# Side-Chain Chemistry at a Helical Groove: A Minibinder Against a Putative DNA Gyrase Inhibitory Protein

Target, a putative DNA gyrase inhibitory protein from Bacillota (possibly one domain of it): MELQFELLADQQLAYMRRIGAYGEENYELMDKFKNWAGKNQLLNEDAIIYGIARDNPQITAPENCRYDVGIVVGADFKVNELEIERIEGGRYLIFKIEHTAAAVQEFWNGVFRILQEKNQIFDENRLILERYAVKLVEKGYCEFCVPIK

Starting minibinder, 75 residues: SFKNVEELLDALQEIIQAAPDNWEEIDPDDVKELYREVKRRADETDDPEVKQRYEYMAAYLNLLLWMLYMRRQER

This is the structural model for those sequences.
Amino acid sequence: MELQFELLADQQLAYMRRIGAYGEENYELMDKFKNWAGKNQLLNEDAIIYGIARDNPQITAPENCRYDVGIVVGADFKVNELEIERIEGGRYLIFKIEHTAAAVQEFWNGVFRILQEKNQIFDENRLILERYAVKLVEKGYCEFCVPIK
Amino acid sequence: SFKNVEELLDALQEIIQAAPDNWEEIDPDDVKELYREVKRRADETDDPEVKQRYEYMAAYLNLLLWMLYMRRQER
Repeated sequence: MELQFELLADQQLAYMRRIGAYGEENYELMDKFKNWAGKNQLLNEDAIIYGIARDNPQITAPENCRYDVGIVVGADFKVNELEIERIEGGRYLIFKIEHTAAAVQEFWNGVFRILQEKNQIFDENRLILERYAVKLVEKGYCEFCVPIK
Repeated sequence: SFKNVEELLDALQEIIQAAPDNWEEIDPDDVKELYREVKRRADETDDPEVKQRYEYMAAYLNLLLWMLYMRRQER
């Protein structure tokens, strides 16, 4: 697991949403979205896909939890099939990990302690982002972007 | 009810720092109750310094709740 501080610009996200308890259906949405994006020729080498659990399931009832899968787009992007929303930029601590279930588990097991060790404060008003840059995914990696104050 | 949220936060931080396995002994319902109390205190105060301190505590507890949930998704 490799750590980096990053200042992100605001980004436009074109996305699909699922509402319900987080689980296998989130992976199904990711697969559906990637297939759609591939057919629409959006998965070029610079493409970035986000997976976003927008609601903390310990605070929001499971049946109301929102999971979004989207792609970073330019300001003039428009398509009827997707919703558009701005992802707020700012300071993030980036966790580059292997694209495996075990590495994701290691991330969640360590994130709270690592922020404390780095003297960073989680920004609960912004989103924890699962970042899938095509260039990194092709090398077997992905990223968790944790917003910090 | 929490008589001293700062003491409870300090105790949680000590438990978490001691070992990864200690997280299994943390009851998420207790953390949720503390989170709600800290949010209430942040909303009630007019002192910007005290408000910011409670907001930092709430952010800590929010991230802890994320971790406690996501650990259980793999079991």

## The site

The target surface combined a helical stretch (Ala101 to Gln116) with loops around Asp55 to Ile59 and Ile121 to Ile128, plus a few strand residues. It offered greasy and aromatic surface (Trp108, Val111, Phe112, Phe122) beside polar and charged groups (Asn56, Gln58, Arg113, Glu124).

The binder used three helices. Helix 3, which included residues 56 to 71, supplied most contacts; helix 1 (Ile16) and helix 2 (Lys32, Tyr35, Lys39) supplied the rest. Structures and effects alike were computed, not measured: each verdict below rests on how a structure prediction model rated the interface.

Each mutant was compared with the parent sequence, meaning the best design up to that point.

## Pro20Leu/Trp66Arg

On helix 1, Pro20 only grazed the target's Arg113. On helix 3, Trp66 packed against a broad patch: Tyr22, Ala53, Asp55, Asn56, Pro57, Trp108, Phe122 and Ile128.

The double mutant was computed to be unfavorable, so the parent sequence stayed. Leu20 gained packing on Phe112 and Arg113, and its backbone hydrogen-bonded to Arg113, but Arg66 kept only Asn56. A charged side chain probably replaced the aromatic surface of tryptophan poorly.

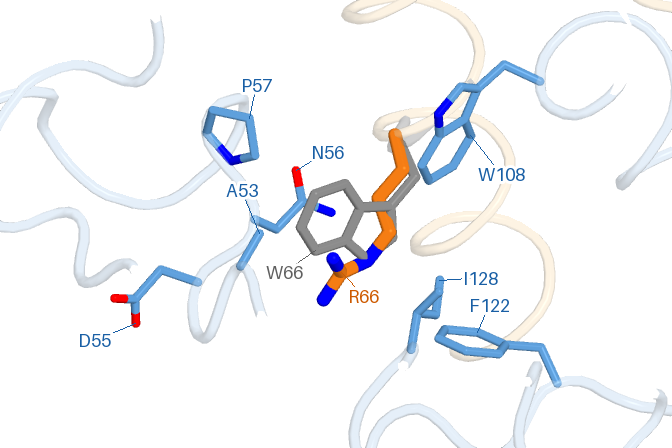
Close-up of Trp66Arg, with the old side chain in gray, the new one in orange and target residues Ala53, Asp55, Asn56, Pro57, Trp108, Phe122 and Ile128 in blue. Each close-up shows one of several predicted models, with close polar atoms joined by dashes; the text goes by what most predictions agree on, which may be fewer bonds.

## Gln13Met/Ala59Gly/Leu63Phe

Gln13 brushed Gln116, and Ala59 lightly touched Ile121, Phe122 and Glu124. Leu63 packed on Val111, Phe112 and Phe122.

This mutant ranked far worse, and none of its mutations was kept. Phe63 actually reached more of the target, adding Leu115, Ile128 and Val146, while Gly59 retained only a slight touch on Phe122. The contacts do not explain the large drop, and the three mutations cannot be separated here.

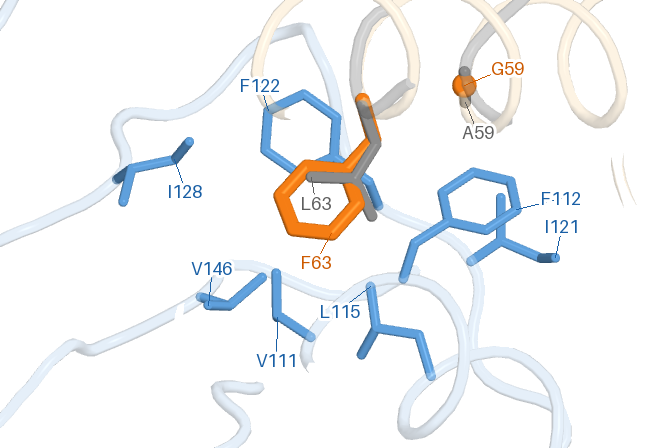
Close-up of Leu63Phe and Ala59Gly, with target residues Val111, Phe112, Leu115, Ile121, Phe122, Ile128 and Val146.

## Ala59Leu/Arg71Ile

Ala59 made its light contacts with Ile121, Phe122 and Glu124, and Arg71, further along helix 3, hydrogen-bonded to Asn109.

The calculation disfavored the pair, and the parent sequence was retained. Leu59 packed on Ile121, Glu124 and Lys149, while the binder's Tyr56 lost Lys149. Ile71 packed on Trp108 and Asn109 without the hydrogen bond, as expected of a side chain with no polar group. That loss may have contributed.

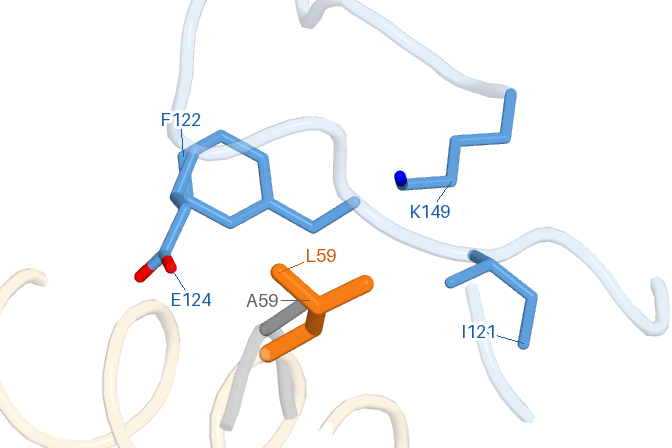
Close-up of Ala59Leu, with target residues Ile121, Phe122, Glu124 and Lys149.

## Ala58Gly/Leu64Ser/Arg71Ser

Ala58 barely met Glu124, Leu64 packed on Phe112, and Arg71 hydrogen-bonded to Asn109.

The mutant was computed to be about neutral and was not carried forward. Gly58 still skimmed Glu124, Ser64 kept a faint touch on Phe112, and Ser71 made only light contact with Gln105 and Asn109. Packing gained by Gln13, Trp23 and Tyr60 may have offset these losses.

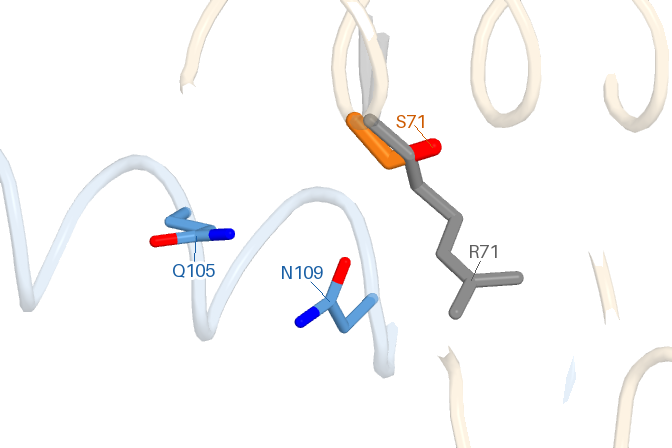
Close-up of Arg71Ser, with target residues Gln105 and Asn109.

## Ala59Ser/Arg71Lys

The same two helix 3 positions changed again: Ala59, with its slight contacts, and Arg71, with its hydrogen bond to Asn109.

In silico, this mutant performed about as well as the parent sequence, which remained in place. Ser59 hydrogen-bonded to the backbone of Phe122, and Lys71 packed on Asn109. Serine is small and polar, which probably let it fit here at little cost.

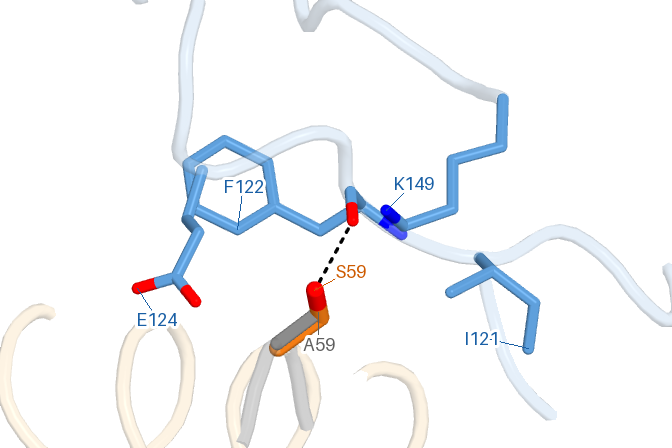
Close-up of Ala59Ser, with target residues Ile121, Phe122, Glu124 and Lys149.

## Gln17Glu/Trp66Ser

Gln17, on helix 1, grazed Gln116. Trp66 covered its wide patch from Tyr22 to Ile128.

The pair was expected to hurt badly, and the parent sequence stood. Ser66 hydrogen-bonded to Asn56 and packed on Trp108, but the rest of the patch was lost. Glu17 had no lasting contact, and the binder's Asn62 lost its contacts with Phe122 and Glu124. One new hydrogen bond probably could not repay so much lost aromatic packing.

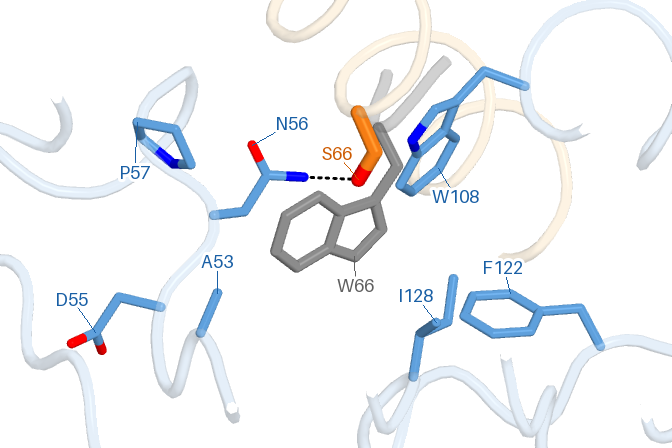
Close-up of Trp66Ser, with target residues Ala53, Asp55, Asn56, Pro57, Trp108, Phe122 and Ile128.

## Gln17Met/Ala59Val

Gln17 again started from a slight contact with Gln116, and Ala59 from its light touches on Ile121, Phe122 and Glu124.

The mutant ranked far worse and was set aside. Met17 packed on Arg113 and Val59 on Phe122. Elsewhere, Tyr35 lost its hydrogen bond to Glu124 and Lys39 its salt bridge to the same residue. Losing those polar links may have outweighed the added greasy contact.

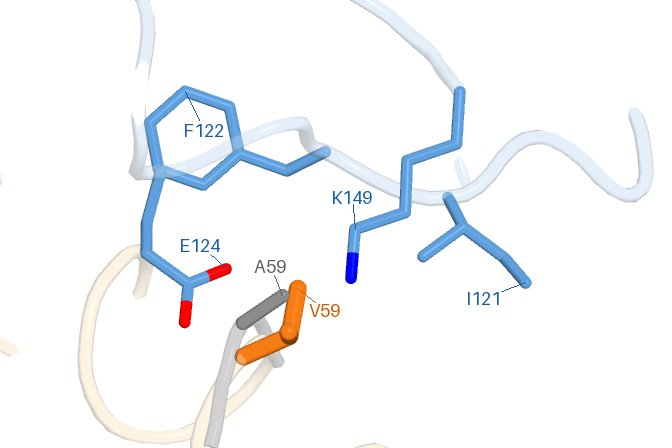
Close-up of Ala59Val, with target residues Ile121, Phe122, Glu124 and Lys149.

## Met67Ile/Arg71Thr

Met67 packed on Phe112, and Arg71 hydrogen-bonded to Asn109.

The calculation favored neither mutant nor parent, so the parent sequence continued. Ile67 packed on Trp108, Val111 and Phe112; Thr71 packed on Trp108 but lost the hydrogen bond. Ile67 is as greasy as methionine, which probably suited this surface, and its gains may have balanced the loss at 71.

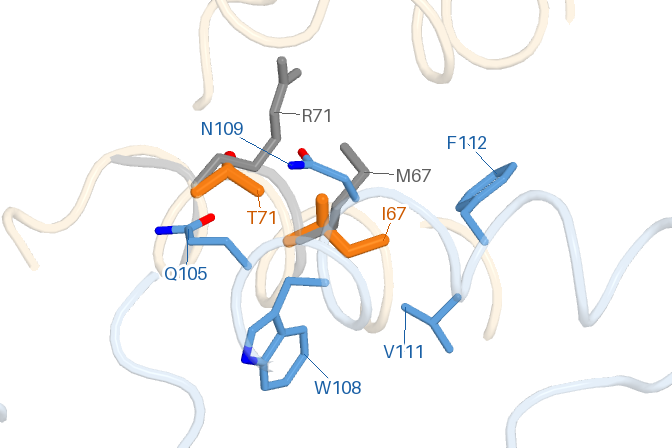
Close-up of Met67Ile and Arg71Thr, with target residues Gln105, Trp108, Asn109, Val111 and Phe112.

## Ala59Phe/Leu68Phe

Ala59 made its usual slight contacts, and Leu68 just reached Gln58.

This mutant underperformed the parent sequence in silico by a wide margin and was dropped. Phe59 packed on Phe122 and Glu124, while Phe68 gained nothing. Hydrogen bonds from Lys32 to Gln58 and from Tyr35 to Glu124 disappeared, as did the Lys39 salt bridge. The larger side chains may have disturbed this polar network.

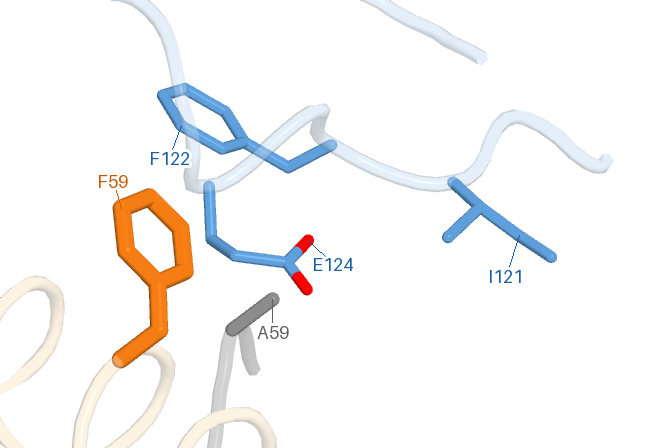
Close-up of Ala59Phe, with target residues Ile121, Phe122 and Glu124.

## Tyr60Asn/Met67His/Glu74Gln

Tyr60 packed on Phe112 and Gln116, Met67 on Phe112, and Glu74, in the C-terminal loop, on Gln105.

The triple mutant ranked level with the parent sequence, which was kept. Asn60 hydrogen-bonded to Gln116; His67 hydrogen-bonded to the backbone of Trp108 and packed on Asn109; Gln74 still packed on Gln105. New polar contacts probably made up for the lost packing.

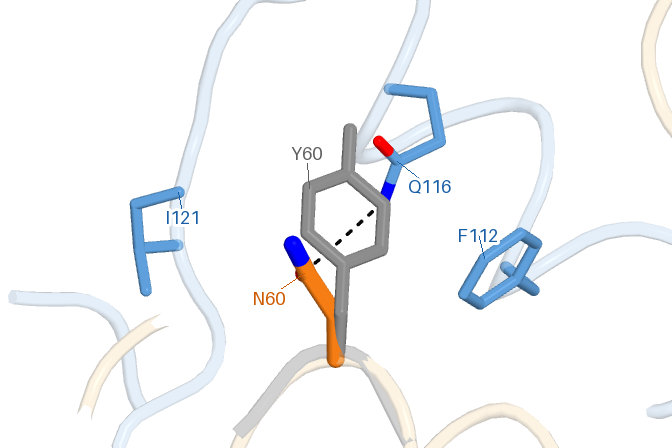
Close-up of Tyr60Asn, with target residues Phe112, Gln116 and Ile121.

## Ala19Gly/Lys39Asn/Leu65Ser

Ala19 had no lasting contact. Lys39, on helix 2, formed a salt bridge with Glu124, and Leu65 packed on Gln58 and Ile59.

The mutant was computed to be unfavorable, leaving the parent sequence unchanged. Asn39 lost its charge and its contact. Ser65 hydrogen-bonded to Asn56 and packed on Gln58, but no longer on Ile59, and Lys32 lost its contacts with Gln58. Reduced charge pairing and greasy packing are plausible causes, though not separable.

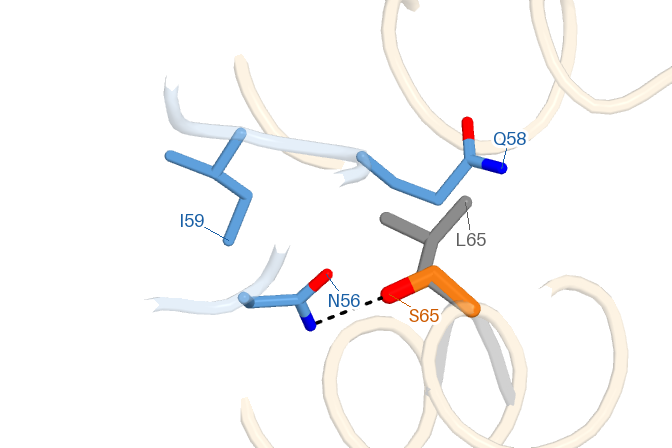
Close-up of Leu65Ser, with target residues Asn56, Gln58 and Ile59.

## Tyr56Phe/Trp66Gln

Tyr56 packed on Ile121 and Lys149, and Trp66 on its broad patch.

The pair was strongly disfavored by the calculation, and the parent sequence remained. Phe56 kept Ile121 but lost Lys149; Gln66 kept only Asn56 and Trp108. Glutamine lacks tryptophan's large aromatic surface, which probably mattered most, although Tyr56Phe was not tested alone.

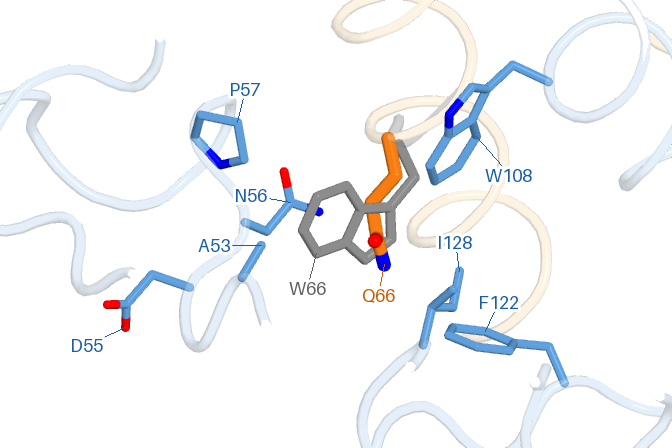
Close-up of Trp66Gln, with target residues Ala53, Asp55, Asn56, Pro57, Trp108, Phe122 and Ile128.

## Ala58Ser/Leu63Phe/Met67Tyr

Ala58 skimmed Glu124, Leu63 packed on Val111, Phe112 and Phe122, and Met67 packed on Phe112.

This mutant outperformed the parent sequence in silico, and all three mutations were carried forward. Ser58 hydrogen-bonded to Glu124, Phe63 added Leu115, Ile128 and Val146, and Tyr67 held Phe112. The Lys39 salt bridge was lost. Wider aromatic packing plus a new polar contact may explain the gain, but the three shared it.

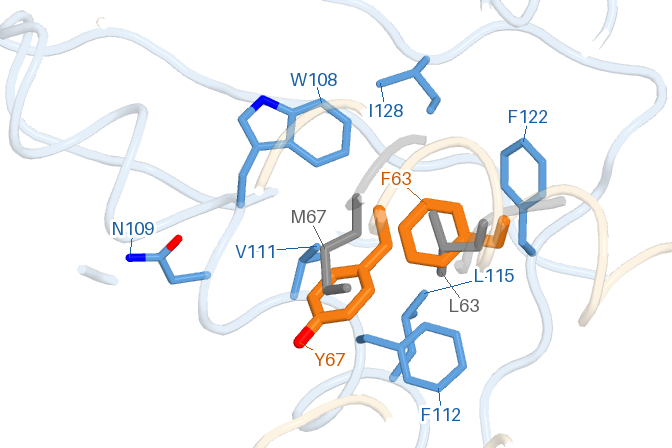
Close-up of Leu63Phe and Met67Tyr, with target residues Trp108, Asn109, Val111, Phe112, Leu115, Phe122 and Ile128.

## Pro20Leu/Tyr60Gln

In the new parent sequence, Pro20 packed on Arg113 and Tyr60 on Ile121.

The double mutant ranked better, and both mutations joined the parent sequence. Leu20 packed on Phe112, Arg113 and Gln116, with a backbone hydrogen bond to Arg113. Gln60 hydrogen-bonded to Gln116. Asp21 lost its salt bridge with Arg113. Greasy packing at 20 and a polar partner at 60 probably both suited their surroundings.

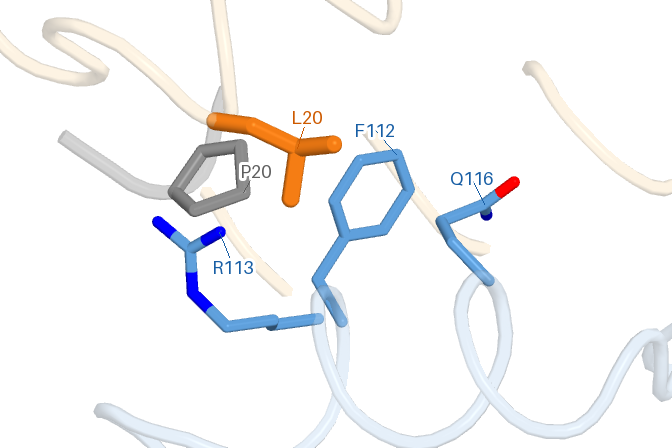
Close-up of Pro20Leu, with target residues Phe112, Arg113 and Gln116.

## Phe63Leu/Leu68Gln

Phe63 packed on Val111, Phe112, Leu115, Phe122, Ile128 and Val146. Leu68 merely grazed Gln58.

The mutant was expected to hurt severely, so Phe63 and Leu68 stayed. Leu63 kept only Phe112 and Phe122, and Gln68 gained nothing. Ile16 also lost its packing on Phe112 and Gln116. The smaller, non-aromatic side chain at 63 is the likelier cause.

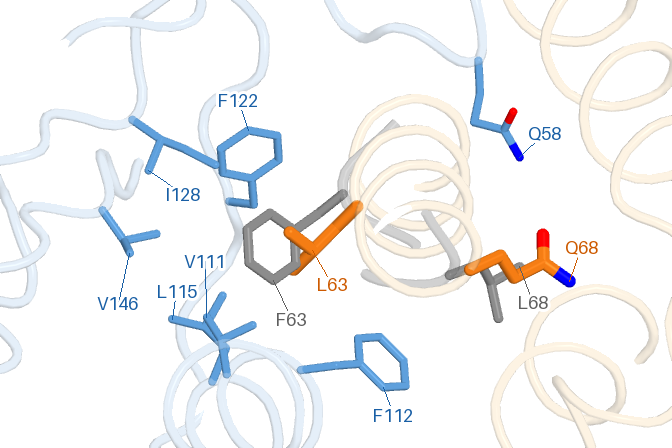
Close-up of Phe63Leu and Leu68Gln, with target residues Gln58, Val111, Phe112, Leu115, Phe122, Ile128 and Val146.

## Ala19Val/Lys32Arg/Met70His

Ala19 lightly touched Phe112, Lys32 hydrogen-bonded to and packed on Gln58, and Met70 packed on Trp108.

The calculation found no clear difference, and the parent sequence was kept. Val19 packed on Phe112, Arg32 added a hydrogen bond to the backbone of Gln58, and His70 still packed on Trp108. The original contacts were probably already adequate.

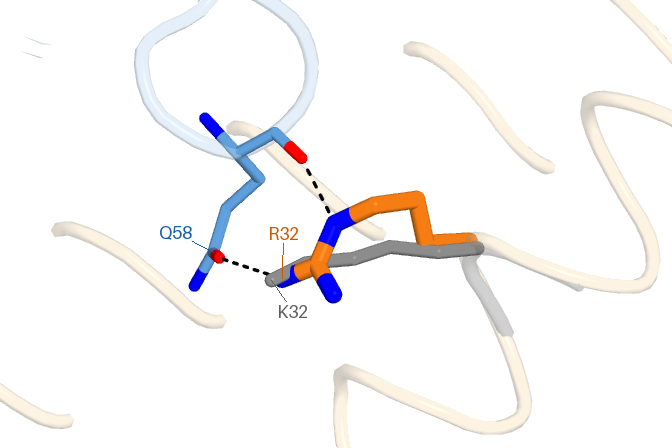
Close-up of Lys32Arg, with target residue Gln58.

## The final design

The best design carried Pro20Leu, Ala58Ser, Tyr60Gln, Leu63Phe and Met67Tyr, and was computed to be far more favorable than the starting one.

Final sequence: SFKNVEELLDALQEIIQAALDNWEEIDPDDVKELYREVKRRADETDDPEVKQRYEYMSAQLNFLLWYLYMRRQER

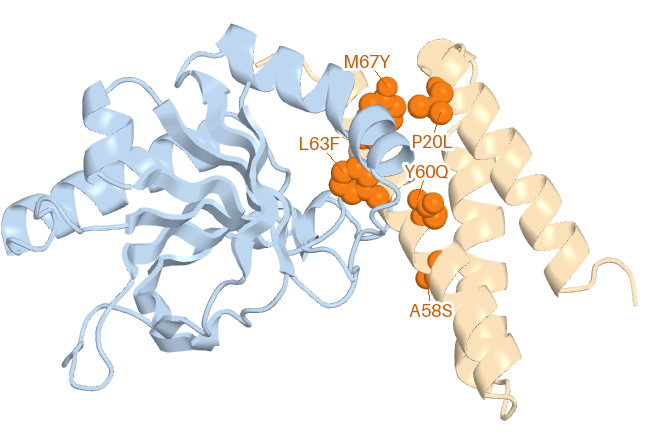
The whole final complex, with the target in pale blue, the binder in pale orange and the side chains that differ from the start as orange spheres.

## What this target wants from a binder

The predictions favor a helix 3 with large aromatics at its center. Position 66 wants tryptophan: arginine, serine and glutamine all ranked worse or far worse, though always with a companion mutation. Position 63 favors phenylalanine in the later background, but the same residue appeared in a mutant that failed early, so its neighbors matter.

Position 59 should stay small. Alanine served well and serine was tolerated, while leucine, valine and phenylalanine accompanied losses. Glycine did too, so small size alone may not suffice.

Polar side chains suit the edges: serine at 58 facing Glu124, glutamine at 60 facing Gln116, and lysine or arginine at 32 facing Gln58. Leucine at 20 appears useful beside Phe112 and Arg113, provided Trp66 is intact. Position 67 accepted several side chains, with tyrosine in the best design. Position 71 tolerated polar replacements, whereas isoleucine appeared in a weaker mutant.

Avoid trading broad aromatic packing for a single hydrogen bond, and avoid adding bulk at 59 merely to gain contacts. Because most mutations were tested in combination, these remain predicted preferences, and whether any design binds is unknown.